# A nanobody against Naegleria SRP9

A phenylalanine on a beta strand is the landmark of this site on the signal recognition particle 9 kDa protein (SRP9) from Naegleria. The site also takes in a helix and nearby loops. All structures and binding effects described here are computed, with no laboratory measurements behind them.

Target sequence: MSATTTKNNNTYKCQSMDEFISKTEALFNQFPNDTRYVMKFSNKKGKMSLKTTNDTYVVKYCTDQASDLQHLEKLNNFVMTVTTSKSKLLENY

Starting nanobody: QVQLVESGGGLVQAGGSLRLSCAASGSTDGIILRGWYRQAPGKQRELVAAIANDGGLFYADSVKGRFTLSRDNAKNTVYLQMNSLKPEDTAVYYCNVLGGGFYWGQGTQVTVSS

In silico complex, binder last:
């Protein structure tokens, strides 16, 4: 019996920081115990990559714009506020 | 748990230069982003420049080509070299780090006069 693994097709690439924040808030509000947030930096191009996921839905945003960084404090404070003992704020790898 | 000390602000003529320093102390092992914000009277705080722990640099469009952010990891210090200063650069400049939380310095005044 062969098993077909259905690939999650709920990956959404946001077009703005505001969109990423909005969808991140929705995921944490709807799936608070399963949602996690990841922030990464790439030094070669000055890029920041953001991802919020509950393993079923994945929301992503990438940017090289300094203006997007000024939203990080509010976003990270939201994540810290909604995070219980099961969610982690991930550091850059 | 991170303490930030800014220095290097002051009064300077338009076209002049200043170099700001921000020394970090305390629990600095987890810092992933360091930078400078500024706030002019009656305006919102805006990012000026930032450097990620892997060396990636971000600059506001208004300062590109005039300001250079650099770091000395051994001293846990970042520097903002500000050249070709304009009256529009007048603001309180705040050092900021991200790492386990957001931490802010007390601010240093930069005043650019003609």
């Amino acid at each position: 019996m062969s098993a077909t693994t259905t690939k999650n097709n709920n990956t959404y690439k946001c077009q703005s920081m505001d969109e990423f924040i909005s969808k991140t808030e929705a995921l944490f509000n709807q799936f608070p115990n399963d949602t996690r947030y990841v922030m990464k930096f790439s030094n070669k191009k000055g890029k920041m990559s953001l991802k919020t996921t509950n393993d079923t839905y994945v929301v992503k945003y990438c940017t090289d714009q300094a203006s997007d960084l000024q939203h990080l404090e509010k976003l990270n404070n939201f994540v810290m506020t909604v995070t219980t003992s099961k969610s982690k704020l991930l550091e850059n790898y | 748990q991170v303490q930030l000390v800014e220095s290097g602000g002051g009064l300077v003529q338009a076209g002049g230069s200043l170099r700001l320093s921000c020394a970090a102390s305390g629990s600095t092992d987890g810092i992933i982003l360091r930078g400078w914000y500024r706030q002019a009277p009656g305006k919102q705080r805006e990012l000026v420049a930032a450097i990620a722990n892997d060396g990636g640099l971000f600059y506001a469009d208004s300062v590109k080509g005039r300001f250079t952010l650099s770091r000395d990891n051994a001293k846990n210090t970042v520097y903002l070299q500000m050249n070709s200063l304009k009256p529009e650069d007048t603001a309180v400049y705040y050092c900021n780090v991200l790492g386990g939380g957001f931490y802010w310095g007390q601010g240093t005044q930069v005043t650019v006069s003609s």

Numbering runs sequentially along each chain, without an antibody scheme. Every change is made in the nanobody, and each round is compared with the working design, the best one so far.

## Contacts across the strands and helix

Q: Round 1 puts leucine in place of Ile32, asparagine in place of Asp54 and tyrosine in place of Phe58. What follows?

A: Predicted binding is far weaker, and no reliable pose emerges. Originally, Ile32 and Phe58 both lie against the target's landmark Phe41, while Asp54 hydrogen-bonds to target Asn43. Any of the changes could be responsible.

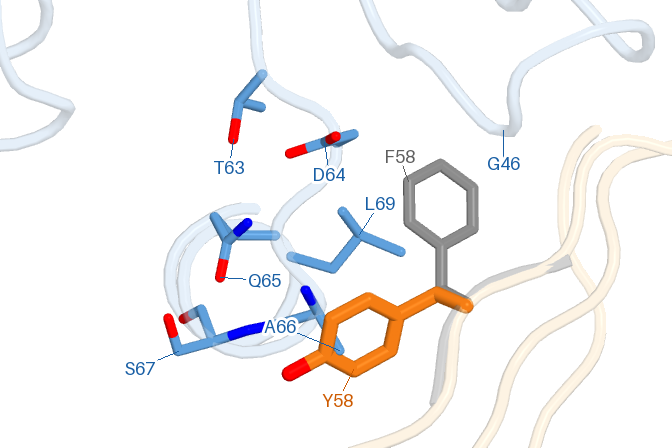
Tyrosine in place of Phe58, overlaid on the earlier pose near target Asp64, Ala66 and Leu69, with the old side chain gray, the new one orange and target residues blue. In every panel, a dashed line is a polar contact in that particular model; some don't hold up in repeat predictions, and the text doesn't count them.

Q: How does phenylalanine in place of Leu98 fare in round 2?

A: It is predicted to be very damaging. Leu98, in CDR3, rests on target Met39, and the variant has no dependable placement. A broad, rigid ring may fit poorly where the smaller leucine sits.

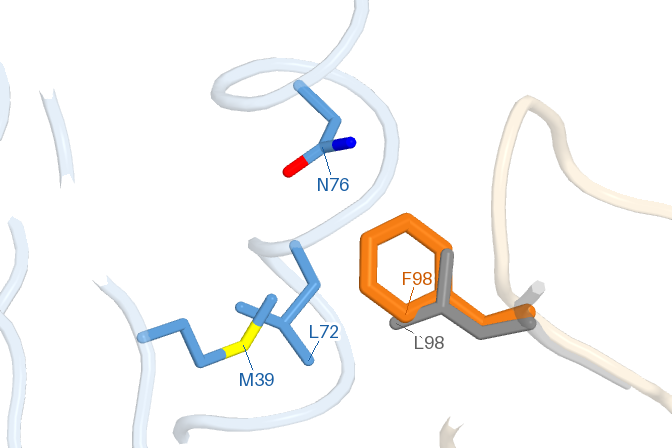
Phenylalanine in place of Leu98, with target Met39, Leu72 and Asn76.

Q: In round 3, what does histidine in place of Phe102 do?

A: It is predicted to destabilize the complex greatly. Phe102, also in CDR3, covers Leu72, Glu73 and Asn76 on the target helix. Histidine is smaller and more polar, but with the pose uncertain, the contacts cannot explain the loss.

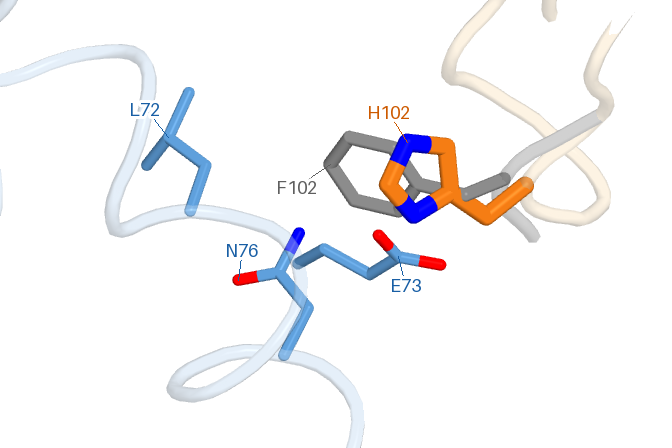
Histidine in place of Phe102, overlaid on the earlier pose beside target Leu72, Glu73 and Asn76.

Q: Round 4 tries tyrosine in place of Leu33. What is the effect?

A: The change is predicted to weaken binding sharply. Leu33, in CDR1, bridges target Phe41 on the strand and Leu69 on the helix. The variant cannot be placed reliably, so why tyrosine fares poorly in this design is unclear.

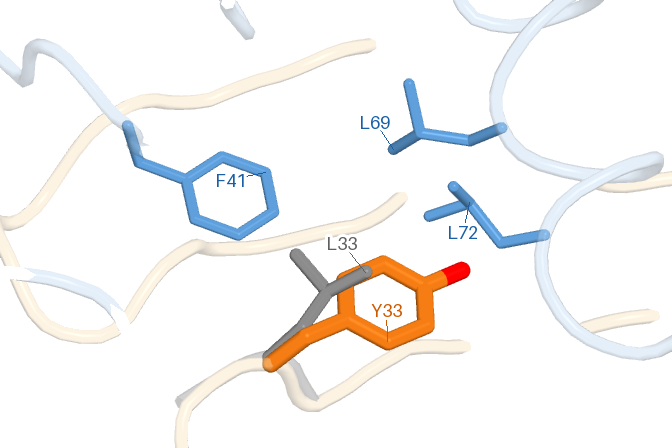
Tyrosine in place of Leu33, overlaid on the earlier pose with target Phe41, Leu69 and Leu72.

Q: Round 5 combines tyrosine in place of Ile32, serine in place of Leu57 and arginine in place of Phe102. What happens?

A: Predicted binding falls steeply, with no credible pose. Leu57 has no lasting target contact, whereas Ile32 meets target Phe41 and Asn92, and Phe102 covers the helix. Those two are the likelier suspects, though neither is isolated.

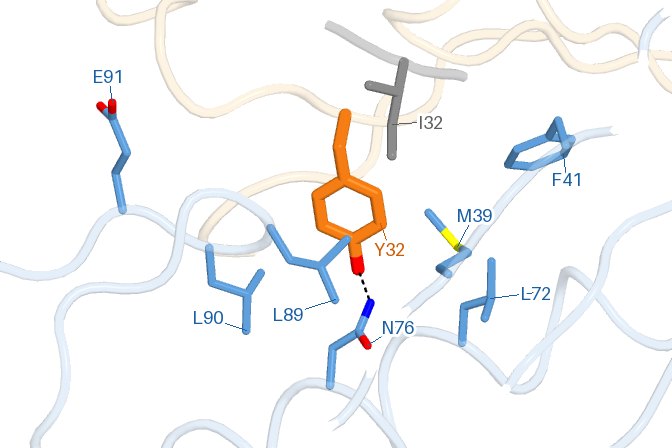
Tyrosine in place of Ile32, with target Met39, Phe41 and Leu72.

## Around the target's Asn43 loop

Q: What comes of asparagine in place of Asp54, alone, in round 6?

A: Predicted binding is weaker. Asp54, in CDR2, hydrogen-bonds to target Asn43 through its own backbone and also bonds to that residue's backbone. Asn54 still touches Asn43, but bonds instead to the backbone of target Phe41 and Ser42. The new bonds apparently do not repay the lost ones.

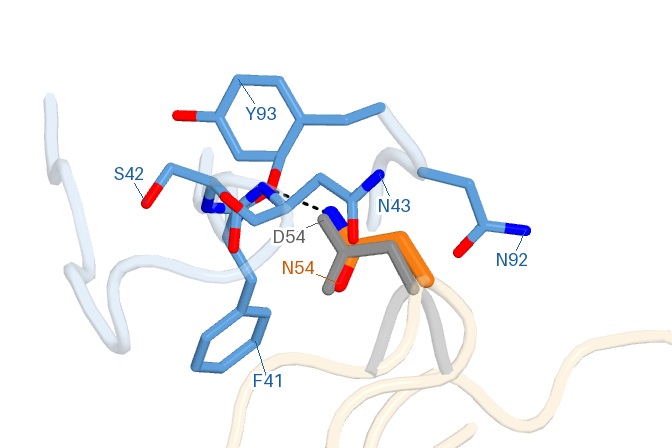
Asparagine in place of Asp54, with target Phe41, Ser42 and Asn43.

Q: Round 7 brings valine in place of Asp54, valine in place of Gly56 and histidine in place of Phe102. How does the set fare?

A: It is predicted to be advantageous and becomes the working design. Val54 keeps the backbone hydrogen bond to target Asn43 and adds packing on Phe41. Gly56 only grazed Asn43, but Val56 lies against target Phe41, Asn43 and Gly46. His102 retains contact with target Leu72 and Glu73 and hydrogen-bonds to Asn76.

Nonpolar cover for the Phe41 ring plausibly helps, although no change can be credited separately. Histidine alone was predicted to be very damaging in round 3, so its effect seems to depend on the rest of the design.

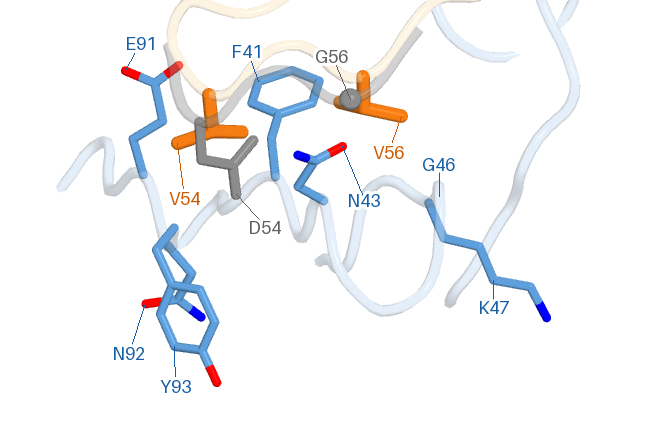
Valines in place of Asp54 and Gly56, with target Phe41, Asn43 and Gly46.

## CDR2 and its neighbors

Q: Round 8 uses tyrosine in place of Ile31, glutamine in place of Asn53 and leucine in place of Phe58. What results?

A: The set is predicted to be highly damaging and leaves the pose unresolved. Ile31 and Asn53 make no persistent target contact, while Phe58 now sits among target Phe41, Met48, Asp64, Ala66 and Leu69. Leucine may underfill that space, but it is not tested alone.

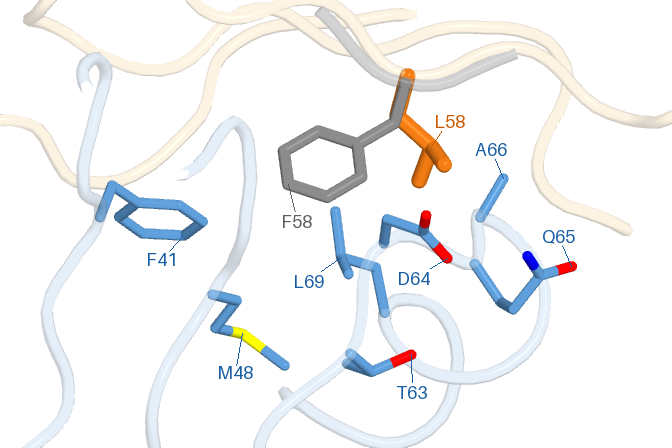
Leucine in place of Phe58, overlaid on the earlier pose among target Phe41, Met48, Ala66 and Leu69.

Q: What about round 9, with histidine in place of Ile32, tyrosine in place of Ala50 and tyrosine in place of Phe58?

A: Predicted binding is much weaker, with no settled pose. Ile32 lightly touches target Met39 and Phe41, and Ala50 just reaches Leu69. Added bulk at 50 and a hydroxyl at 58 could crowd this region, though the cause remains open.

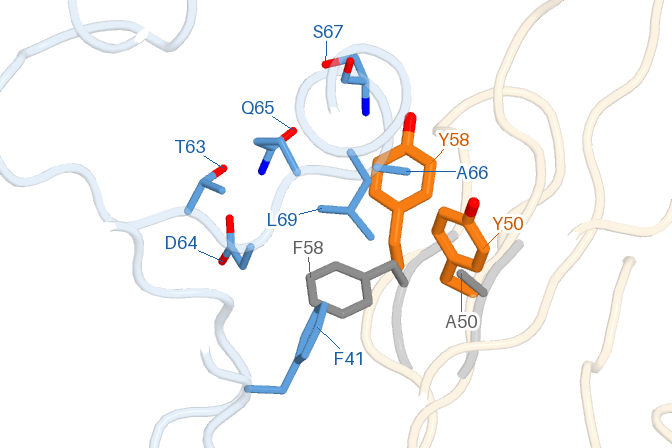
Tyrosines in place of Phe58 and Ala50, overlaid on the earlier pose near target Phe41, Ala66 and Leu69.

Q: Round 10 has only asparagine in place of Phe58. What does it do?

A: It is predicted to destabilize the complex severely, and no trustworthy pose remains. A small polar amide probably cannot replace a ring that joins target Phe41 and Met48 to Ala66 and Leu69. Here the loss traces to position 58 alone.

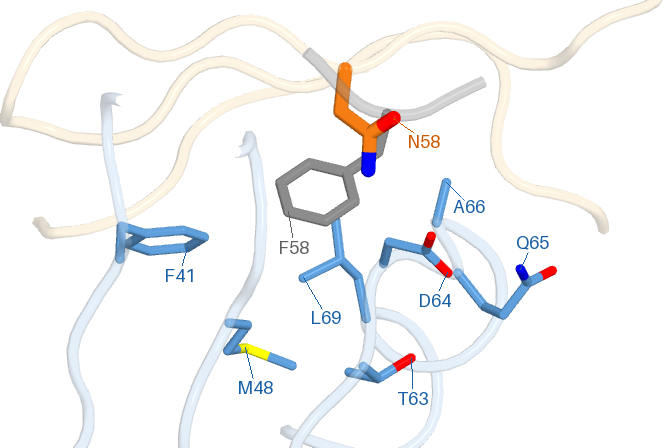
Asparagine in place of Phe58, with target Phe41, Met48, Ala66 and Leu69.

Q: How does round 11, phenylalanine in place of Tyr59, turn out?

A: The change is predicted to be tolerated, with no clear gain, so Tyr59 stays. Either ring merely brushes target Ala66, which suggests the hydroxyl contributes little.

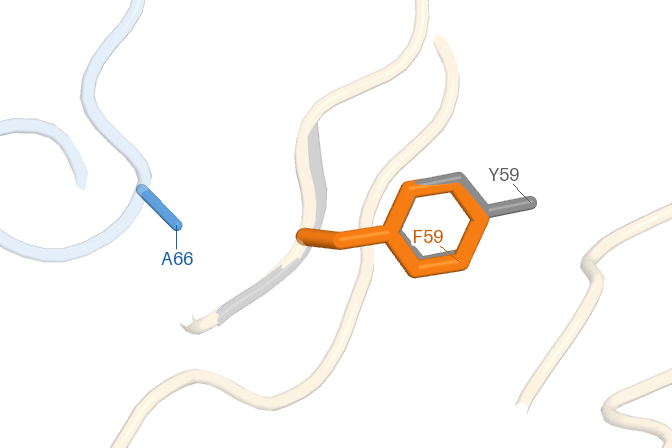
Phenylalanine in place of Tyr59, beside target Ala66.

Q: In round 12, what follows from threonine in place of Val56?

A: Predicted binding is about the same, and Val56 is kept. Threonine has valine's branched shape but carries a hydroxyl. It gives up packing on target Phe41 and Asn43, keeps Gly46, and gains Ser42 contact and hydrogen bonds with Asn43. The polar gains appear to offset the lost packing.

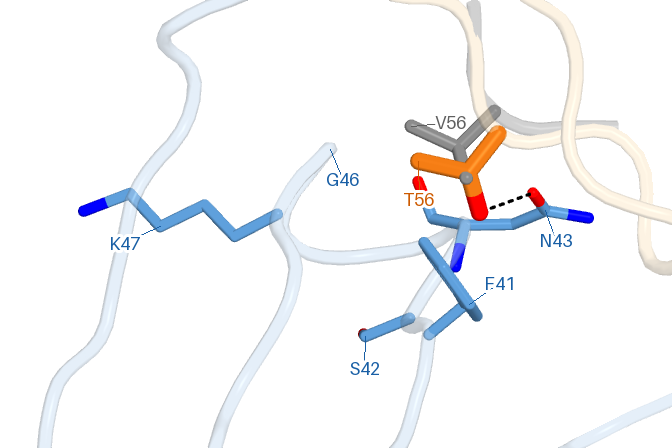
Threonine in place of Val56, with target Phe41, Ser42, Asn43 and Gly46.

## The nonpolar surface from strand to helix

Q: Round 13 joins threonine in place of Ile31, tyrosine in place of Phe58 and arginine in place of Leu98. What is the effect?

A: Together they are predicted to weaken binding greatly, and no pose is convincing. Ile31 has no regular target contact. The other changes bring a hydroxyl to Phe58's largely nonpolar surroundings and a charge to where Leu98 meets target Met39. Either could be costly.

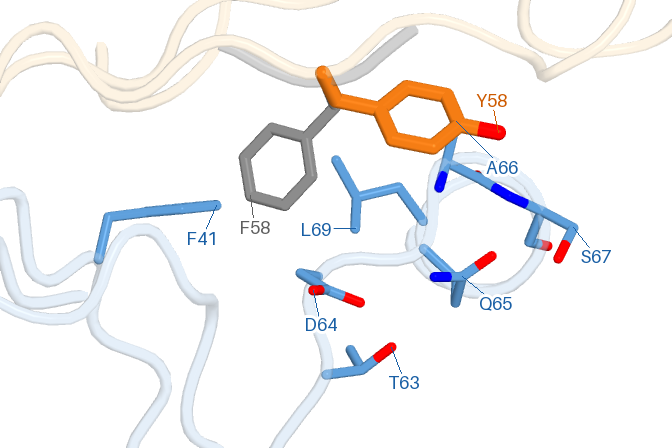
Tyrosine in place of Phe58, overlaid on the earlier pose near target Phe41, Asp64, Ala66 and Leu69.

Q: How do valine in place of Ile32, leucine in place of Phe58 and glutamine in place of His102 fare in round 14?

A: Predicted binding is far weaker, and the placement is uncertain. The set shortens a side chain near target Met39 and removes the rings lying against target Leu69 and Glu73. Lost packing is a plausible cause, but cannot be assigned to one change.

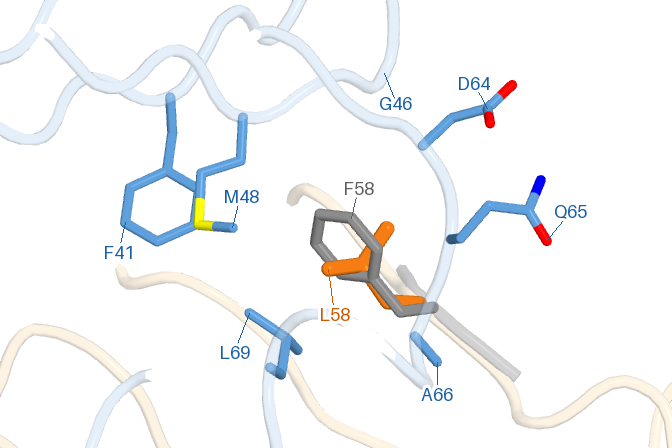
Leucine in place of Phe58, with target Phe41, Met48, Ala66 and Leu69.

Q: Round 15 places phenylalanine in place of Leu33, methionine in place of Asn53 and isoleucine in place of Phe58. What happens?

A: The combination is predicted to be very damaging and yields no dependable pose. Asn53 has no stable target contact, but Leu33 and Phe58 both press on target Phe41 and Leu69. Their replacements are also nonpolar, so shape may matter as much as hydrophobicity.

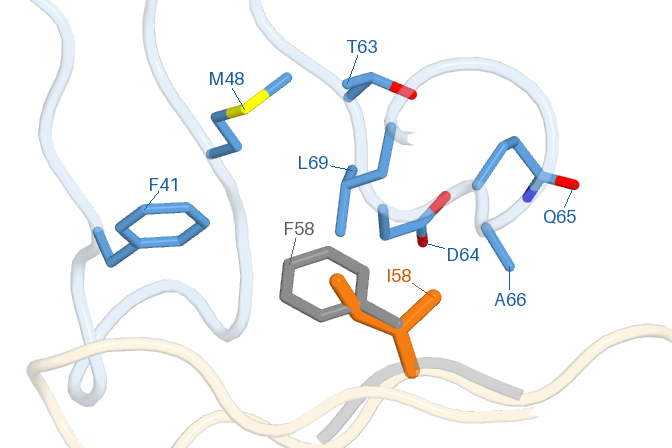
Isoleucine in place of Phe58, overlaid on the earlier pose among target Phe41, Met48 and Leu69.

Q: What does round 16 give, with phenylalanine in place of Ile32, lysine in place of Leu33 and lysine in place of Gly100?

A: A large loss of binding is predicted, without a reliable pose. Ile32 only skims the target, and Gly100 has no steady hold on it. Lysine at 33 would put a charge between target Phe41 and Leu69, a possible but untested explanation.

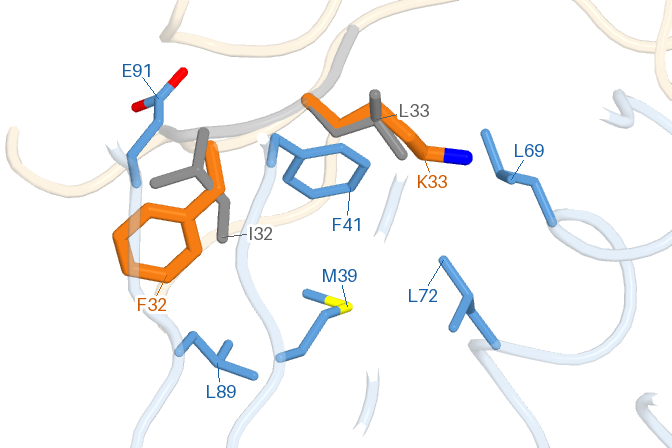
Phenylalanine in place of Ile32 and lysine in place of Leu33, overlaid on the earlier pose near target Met39, Phe41 and Leu69.

Q: Round 17 puts tyrosine in place of Leu33 in the current working design. What results?

A: It is predicted to strengthen binding and is carried forward. Leu33 touched target Phe41 and Leu69, whereas Tyr33 lies along the helix on Leu69 and Leu72. The nanobody's Leu98 also gains contact with target Glu73.

The same change was predicted to be very damaging in round 4, and only the round 7 changes separate the two backgrounds. Perhaps the valines now cover Phe41, freeing position 33 to favor the helix, or the smaller His102 leaves room near Leu72.

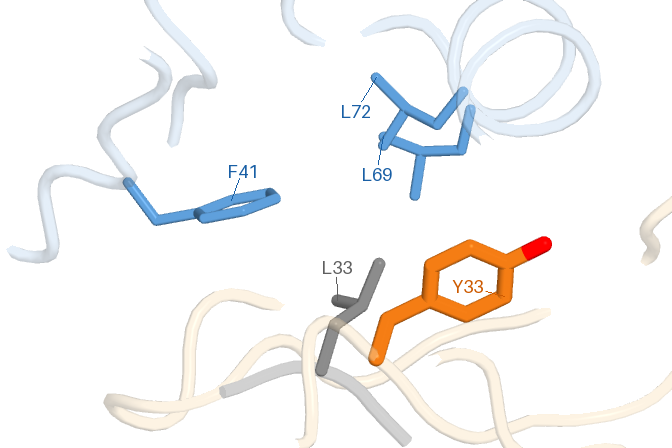
Tyrosine in place of Leu33, with target Phe41, Leu69 and Leu72.

Q: In round 18, how does arginine in place of Tyr33 fare?

A: Predicted binding is much weaker, with no credible pose, so Tyr33 stays. Target Leu69 and Leu72 offer a nonpolar surface that probably suits a ring better than a flexible, charged side chain.

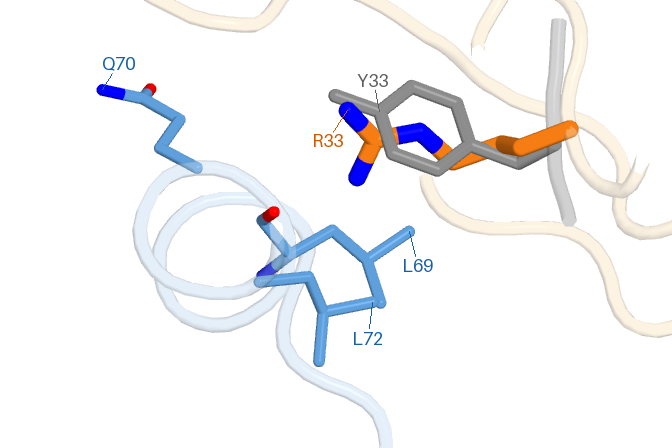
Arginine in place of Tyr33, overlaid on the earlier pose beside target Leu69, Gln70 and Leu72.

## The whole interface

The best design comes from round 17 and differs from the start by Tyr33, Val54, Val56 and His102. Its predicted binding is far stronger than the starting design's, and its interface is modelled with confidence.

Final nanobody: QVQLVESGGGLVQAGGSLRLSCAASGSTDGIIYRGWYRQAPGKQRELVAAIANVGVLFYADSVKGRFTLSRDNAKNTVYLQMNSLKPEDTAVYYCNVLGGGHYWGQGTQVTVSS

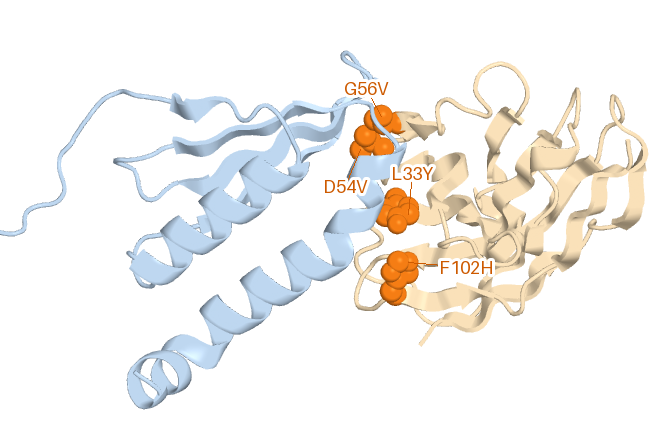
The final complex, with the target pale blue, the nanobody pale orange and the changed side chains as orange spheres.

The predictions favor nonpolar cover for target Phe41, supplied by the nanobody's Ile32, Ala52, Val54, Val56 and Phe58. Phe58 also reaches the target helix, and every variant lacking it is predicted to bind far more weakly, although only asparagine is tested alone. Positions 54 and 56 suit small branched side chains with backbone hydrogen bonds to target Asn43, and threonine serves about as well as valine at 56.

Along the helix, the predictions favor Tyr33 against target Leu69 and Leu72, but only with the round 7 changes present. The nanobody's Leu98 ends up on target Leu72 and Glu73, His102 hydrogen-bonds to Glu73, and the unchanged framework residues Tyr37 and Leu47 contact target Gln70.

The predictions argue against positive charge at 33, phenylalanine at 98, asparagine at 54 or 58, and introducing either Tyr33 or His102 alone into the starting design.